User: What is the target, and where does the binder sit on it?

Reply: It is a MarR family EPS-associated transcriptional regulator from Betaproteobacteria, possibly just one domain. The site spans helices, strands and loops, mixing greasy patches with charged side chains. Every structure and outcome here is a prediction, with no binding measurements behind it.

User: Here is the target: MTPEEQASFRLLRAVQQHPEYSQRELAQAVGLSLGRTNYVLRALIEKGWVKIDRFMQSTEKVNKTAYILTPTGLHHRLMLTRNYINRKKQEYAALESELAVLLAEEGEGARSKPVTGFGGPTQQ

And the starting minibinder: DKKLERILIKAILKGLEEALENGMLEEFYKFLSKVEKEAKEKGMKKLVEYIKETKEFIEEQLSQ

Structure prediction before any mutation:
Amino acid sequence: MTPEEQASFRLLRAVQQHPEYSQRELAQAVGLSLGRTNYVLRALIEKGWVKIDRFMQSTEKVNKTAYILTPTGLHHRLMLTRNYINRKKQEYAALESELAVLLAEEGEGARSKPVTGFGGPTQQ
Amino acid sequence: DKKLERILIKAILKGLEEALENGMLEEFYKFLSKVEKEAKEKGMKKLVEYIKETKEFIEEQLSQ
């Protein structure tokens, strides 16, 4: 998953979980600069995955801009989530296999040389 | 109430997520039609718009 795809995924999740968040609040939640967040959000809006919603914030009594995930955006977020999980499962399986090999080598090395195993000259 | 509309929109999005994951789009569509009728009667314009958009999305998914 590219860095841009990861940023899009994280922003789509954040918008769904926090439809009241401003652009600045979203940037803080996903760990991106405000400028990068603006760029990615504009791209998501152009795709029709996110919509701008303006509302009166009751605590401050001012208009506030927030973001709403569209049904199409939700669909793409779910596809990105599935692809991310599948990639991570593959990475975990590969790591687990590598670890098993290394542990077997270490255990073999720990029992390394039965007395009968002095083939010695492997010294070099 | 604008707070109520936003709460309901969030609930609809969550319901759509569950319907997609469980293959229950037709059932959710019927539920949305009932909610749309009530939302229109109460003048909840943003909610009605979101429901219509969600129903259109479901129609597209079911036509494939």

Each round is compared with the incumbent, the best design so far. What verdict would you give the binder substitution phenylalanine 57 to asparagine?

Reply: Very unfavourable; predicted binding falls sharply. Phe57, on the binder's third helix, rests against the target's Pro71, Thr72 and His75. Small, polar asparagine probably cannot replace that broad ring, and the variant has no reliable modelled placement.

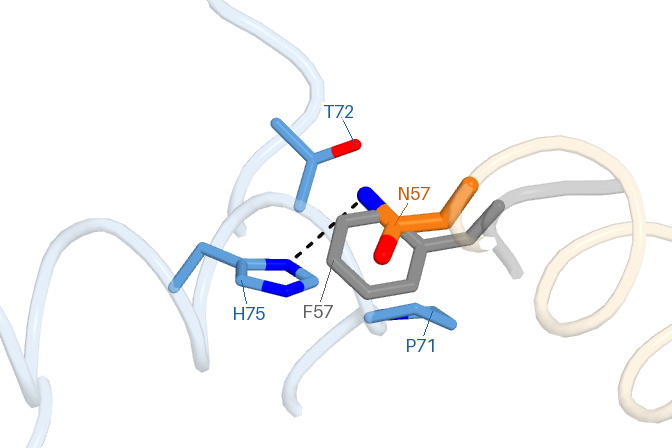
Phenylalanine 57 to asparagine beside the target's Pro71, Thr72 and His75, with the old side chain gray, the new orange and target residues blue. Throughout, dashed lines are the polar contacts of just the one model drawn; the text goes by what most predictions agree on, which may be fewer bonds.

User: Is leucine 20 to alanine deleterious to binding?

Reply: Yes, severely so in the prediction. This first-helix leucine meets the target's Leu78. Alanine likely falls short of that hydrophobic partner, and no convincing complex emerges.

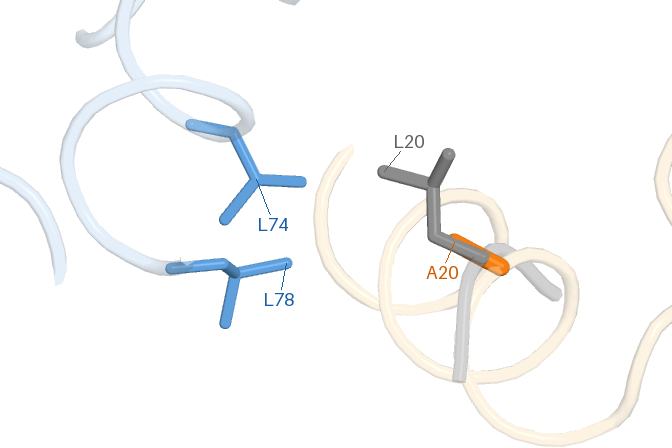
Leucine 20 to alanine, near the target's Leu74 and Leu78.

User: Would glutamate 53 to valine make the binder better?

Reply: Probably not; it looks far worse. The binder's Glu53, in helix three, forms a salt bridge with the target's Lys51 and leans on Pro71. Valine leaves the docking uncertain, plausibly because it lacks both charge and reach.

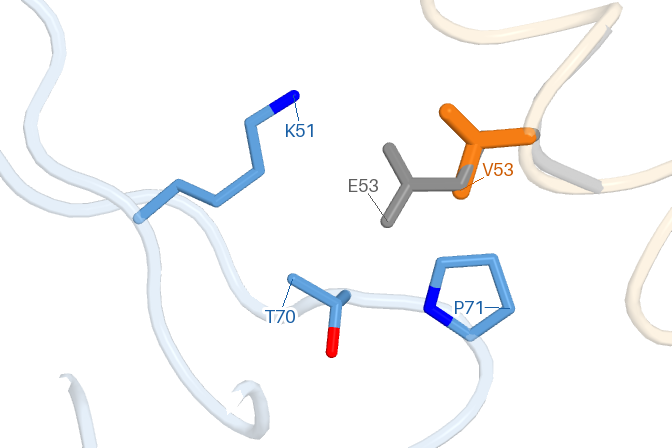
Glutamate 53 to valine, overlaid on the earlier design's pose, with the target's Lys51, Thr70 and Pro71.

User: Suppose glutamate 17 to lysine were present. Would this become a poorer binder?

Reply: Yes, a poorer one is predicted. The binder's Glu17, in helix one, hydrogen-bonds to the target's Gln16, pairs with Arg77 and lies against Leu74 and Leu78. Lysine keeps only the leucine contacts, and its positive charge probably suits Arg77 badly. The binder's Leu13 also loses touch with Gln16.

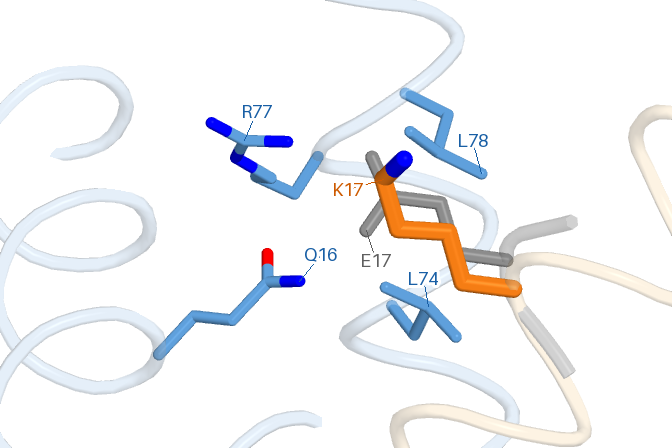
Glutamate 17 to lysine, among the target's Gln16, Leu74, Arg77 and Leu78.

User: Would serine 33 to asparagine tighten or loosen the grip?

Reply: Neither, likely. This position is on the binder's second helix, where neither side chain makes lasting contact with the target. The starting design remains the incumbent.

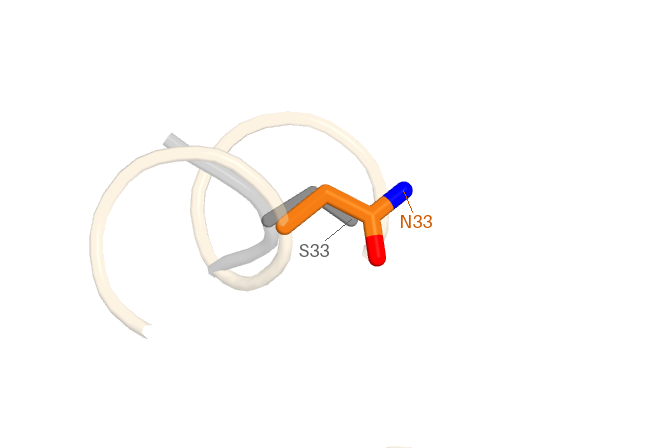
Serine 33 to asparagine, with no target residue close enough to draw.

User: Suppose glutamate 53 to asparagine were introduced. What would happen to binding?

Reply: It would probably weaken, and the placement is again doubtful. Asparagine is polar but, like valine, cannot form the salt bridge to the target's Lys51. Polarity alone seems insufficient here.

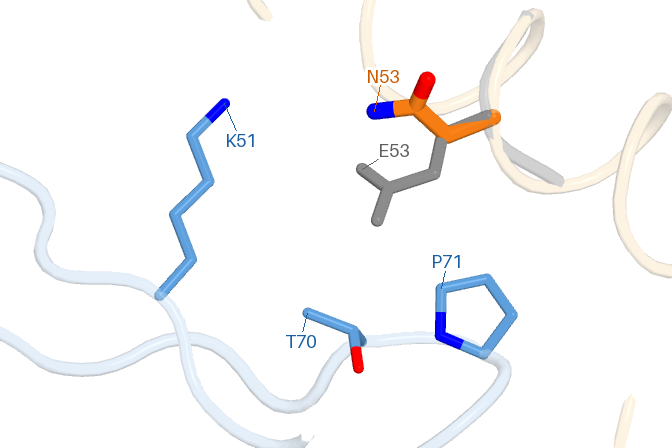
Glutamate 53 to asparagine, with the target's Lys51, Thr70 and Pro71.

User: How would you judge arginine 6 to leucine?

Reply: Favourable; predicted binding goes up. In the binder's first helix, Arg6 hydrogen-bonds to the backbone of the target's Pro19, pairs with Asp53 and touches Phe55. Leucine gives up the polar bonds and nestles among Pro19, Phe55, Ala66 and Ile68, suggesting that filling this greasy pocket is worth more. The binder's Lys10 and Lys46 also gain packing against the target's Gln17 and Asp53, respectively. This becomes the incumbent.

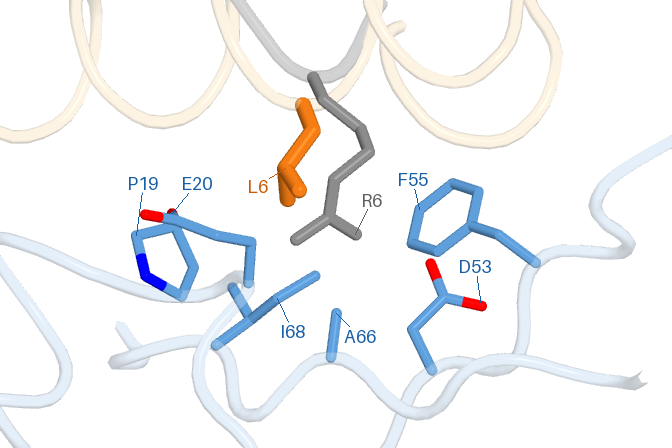
Arginine 6 to leucine, amid the target's Pro19, Glu20, Asp53, Phe55, Ala66 and Ile68.

User: Does glutamate 17 to leucine harm binding?

Reply: Yes, the predicted damage is large, with no trustworthy binding arrangement. Leucine might seem suited to the target's Leu74 and Leu78, but it cannot bond with Gln16 or Arg77. Together with the lysine result, this suggests that the acidic group matters.

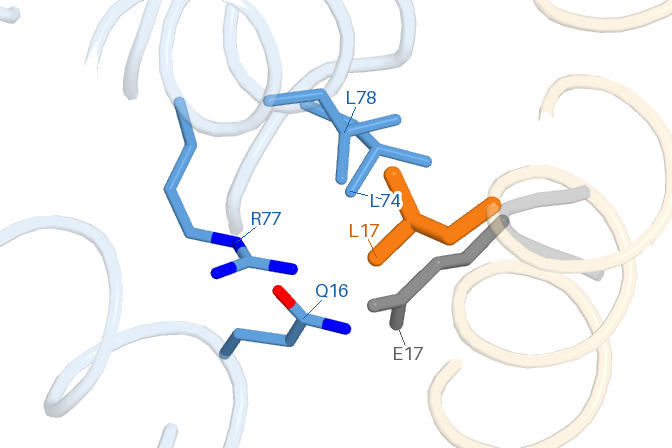
Glutamate 17 to leucine, overlaid on the earlier design's pose, with the target's Gln16, Leu74, Arg77 and Leu78.

User: Would leucine 6 to serine, with glutamine 61 to arginine, improve the binder?

Reply: Probably not; it looks much worse. Serine loses the pocket contacts, while the binder's Ile9 and Lys10 let go of the target's Ile68 and Gln17. In helix three, Arg61 hydrogen-bonds to the target's His75, which glutamine only grazes. The emptied pocket is a plausible cause, though neither substitution is tested alone.

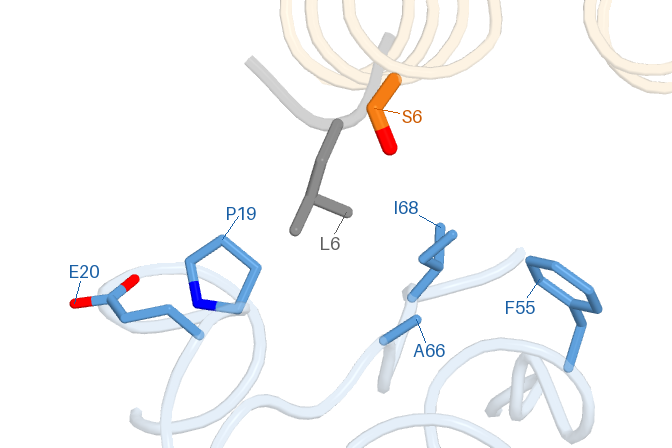
Leucine 6 to serine, with the target's Pro19, Glu20, Phe55, Ala66 and Ile68.

User: With glutamate 5 to glutamine and glutamate 21 to isoleucine, would it bind more poorly?

Reply: No, it is expected to bind better. Both lie in helix one. Position 5 has no stable target contact before or after, position 21 loses a faint brush with the target's Leu78, and the binder's Ile9 leaves Ile68. The contacts don't explain the gain, and neither substitution can be credited separately. Both join Leu6 in the incumbent.

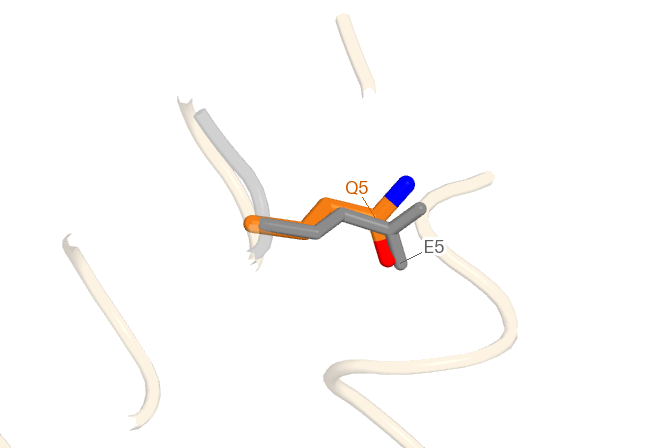
Glutamate 5 to glutamine, with no target residue near enough to show.

User: Would tyrosine 50 to threonine, plus phenylalanine 57 to tyrosine, tighten or loosen the grip?

Reply: Loosen it greatly, by prediction. Tyr50, in the binder's third helix, covers the target's Ile68 and Pro71 and hydrogen-bonds to Leu69's backbone; threonine merely skims Lys51. Tyr57 keeps Pro71 and His75, adding a hydrogen bond to the latter, but loses Thr72. The binder's Leu13 and Thr54 also part from Leu74 and Pro71, respectively. This round alone cannot divide the blame.

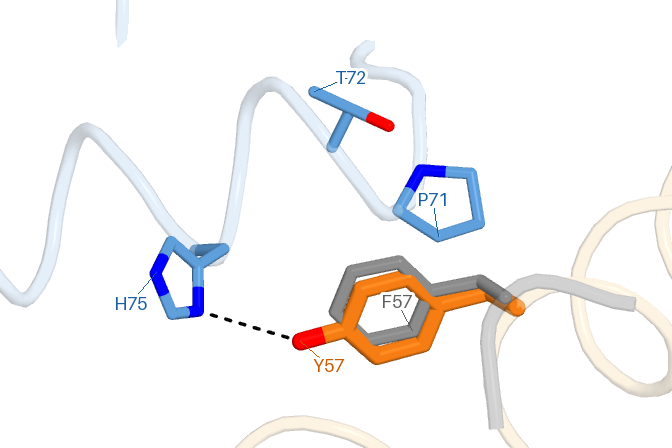
Phenylalanine 57 to tyrosine, beside the target's Pro71, Thr72 and His75.

User: What would happen if lysine 2 to glutamate were introduced?

Reply: Binding would likely improve. At the start of helix one, lysine touches only the target's Phe55. Glutamate keeps that contact, packs against Met56 and hydrogen-bonds to its backbone, including a bond between the two main chains. The binder's Asp1 now bonds to the target's Ser58, Leu20 reaches Leu74, and Lys46 trades packing on Asp53 for a bond to Arg54's backbone. Anchoring the binder's tip to this strand may explain the gain. The incumbent takes on Glu2.

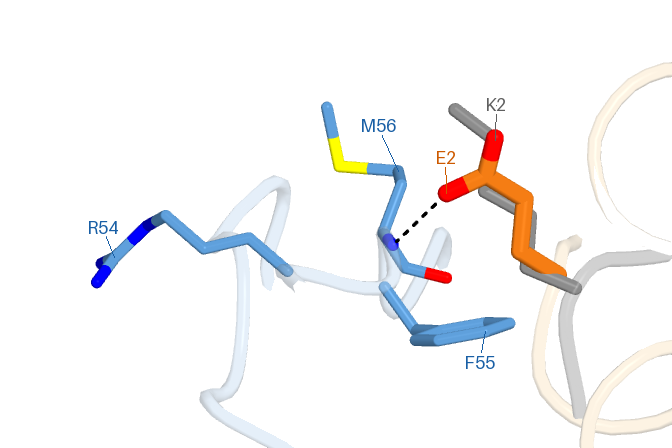
Lysine 2 to glutamate, alongside the target's Arg54, Phe55 and Met56.

User: What is your verdict on lysine 3 to glutamate?

Reply: Neutral; predicted binding is flat. This first-helix lysine hardly reaches the target's Met56. Glutamate settles against Gln57, but the binder's Glu2 loses its main-chain bond to Met56, perhaps cancelling any benefit. Lys3 stays.

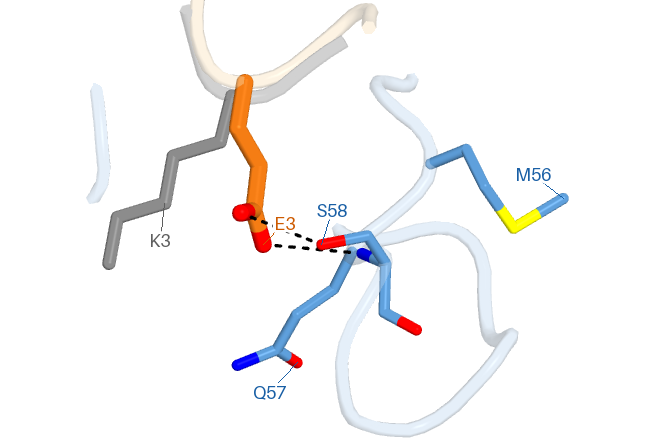
Lysine 3 to glutamate, near the target's Met56, Gln57 and Ser58.

User: Is phenylalanine 57 to tyrosine deleterious by itself?

Reply: No, it is predicted to be neutral, and Phe57 stays. The ring still covers the target's Pro71 and His75, exchanging the Thr72 contact for a hydrogen bond to His75. That points to removing Tyr50 as the likely trouble in the earlier pair.

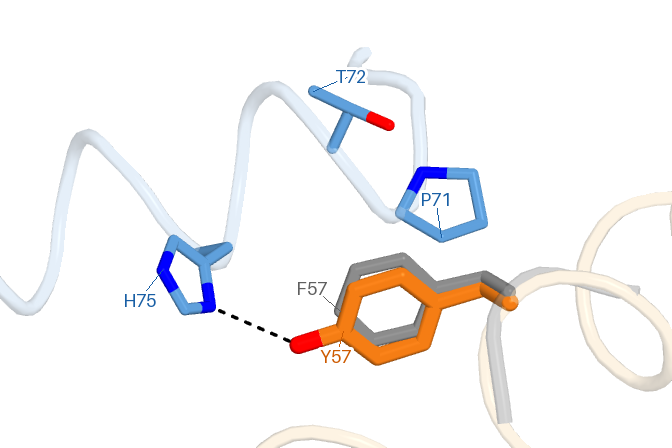
Phenylalanine 57 to tyrosine, with the target's Pro71, Thr72 and His75.

User: Would leucine 20 to methionine, with threonine 54 to alanine, make a better binder?

Reply: Probably not; it looks unchanged. Methionine retains the target's Leu74 and Leu78 and adds His75, while Ala54, in helix three, keeps only a trace of threonine's contact with Pro71. Both may be harmless, or they may offset each other. Neither is kept.

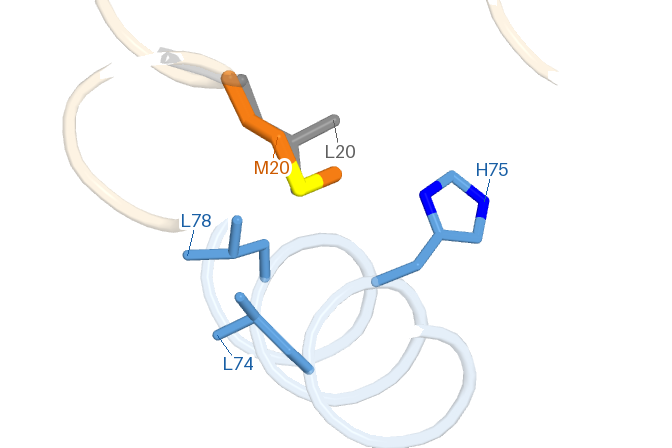
Leucine 20 to methionine, against the target's Leu74, His75 and Leu78.

User: Suppose leucine 20 to methionine came with lysine 37 to alanine. Would the binder be poorer?

Reply: No, it is predicted to be about as good as before. Methionine holds the target's Leu78 and swaps Leu74 for His75. Position 37, in helix two, makes no persistent contact either way. Unlike alanine at position 20, methionine seems large enough for this patch. The incumbent stands.

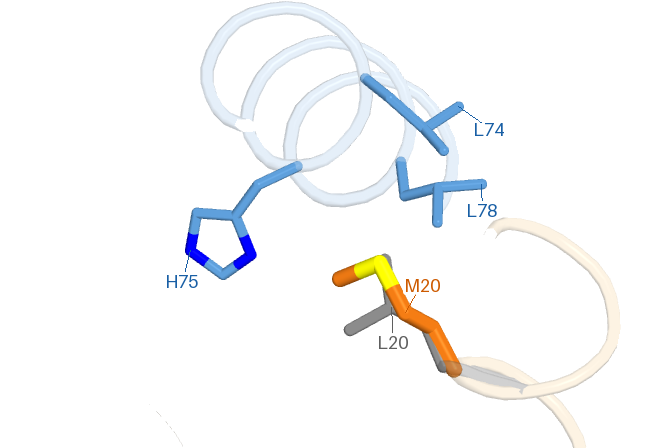
Leucine 20 to methionine, with the target's Leu74, His75 and Leu78.

User: Which design is best overall?

Reply: The one carrying lysine 2 to glutamate, glutamate 5 to glutamine, arginine 6 to leucine and glutamate 21 to isoleucine. It is predicted to bind far better than the start, with a confidently modelled interface.

Its sequence is: DEKLQLILIKAILKGLEEALINGMLEEFYKFLSKVEKEAKEKGMKKLVEYIKETKEFIEEQLSQ

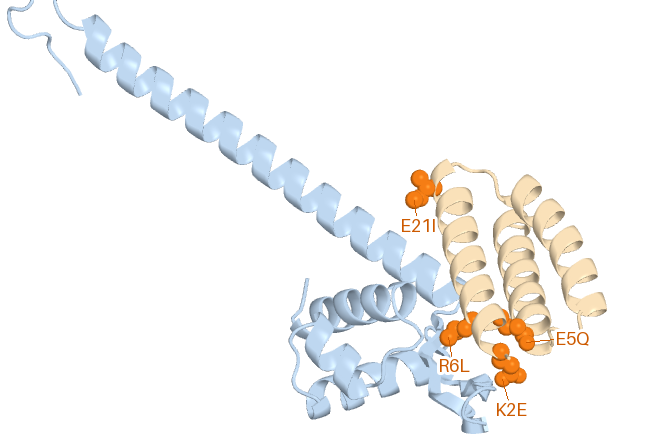
The whole final complex, with the target pale blue, the binder pale orange and side chains that differ from the start as orange spheres.

User: What does this target want from a binder?

Reply: The predictions favor an interface carried by helices one and three. They favor leucine at binder position 6 for the target's Pro19, Phe55, Ala66 and Ile68 pocket, a sizeable hydrophobic side chain at 20 for Leu78, and aromatic rings at 57 and probably 50, around Pro71. The binder's Leu13 and Leu16 also pack against the target's Leu74, though neither is varied.

Glutamate is favored at binder positions 2, 17 and 53, facing the target's Met56 backbone, Gln16 and Arg77, and Lys51, respectively. The predictions argue against removing the acids at 17 and 53, or putting small side chains at 20, 57 and probably 6 and 50.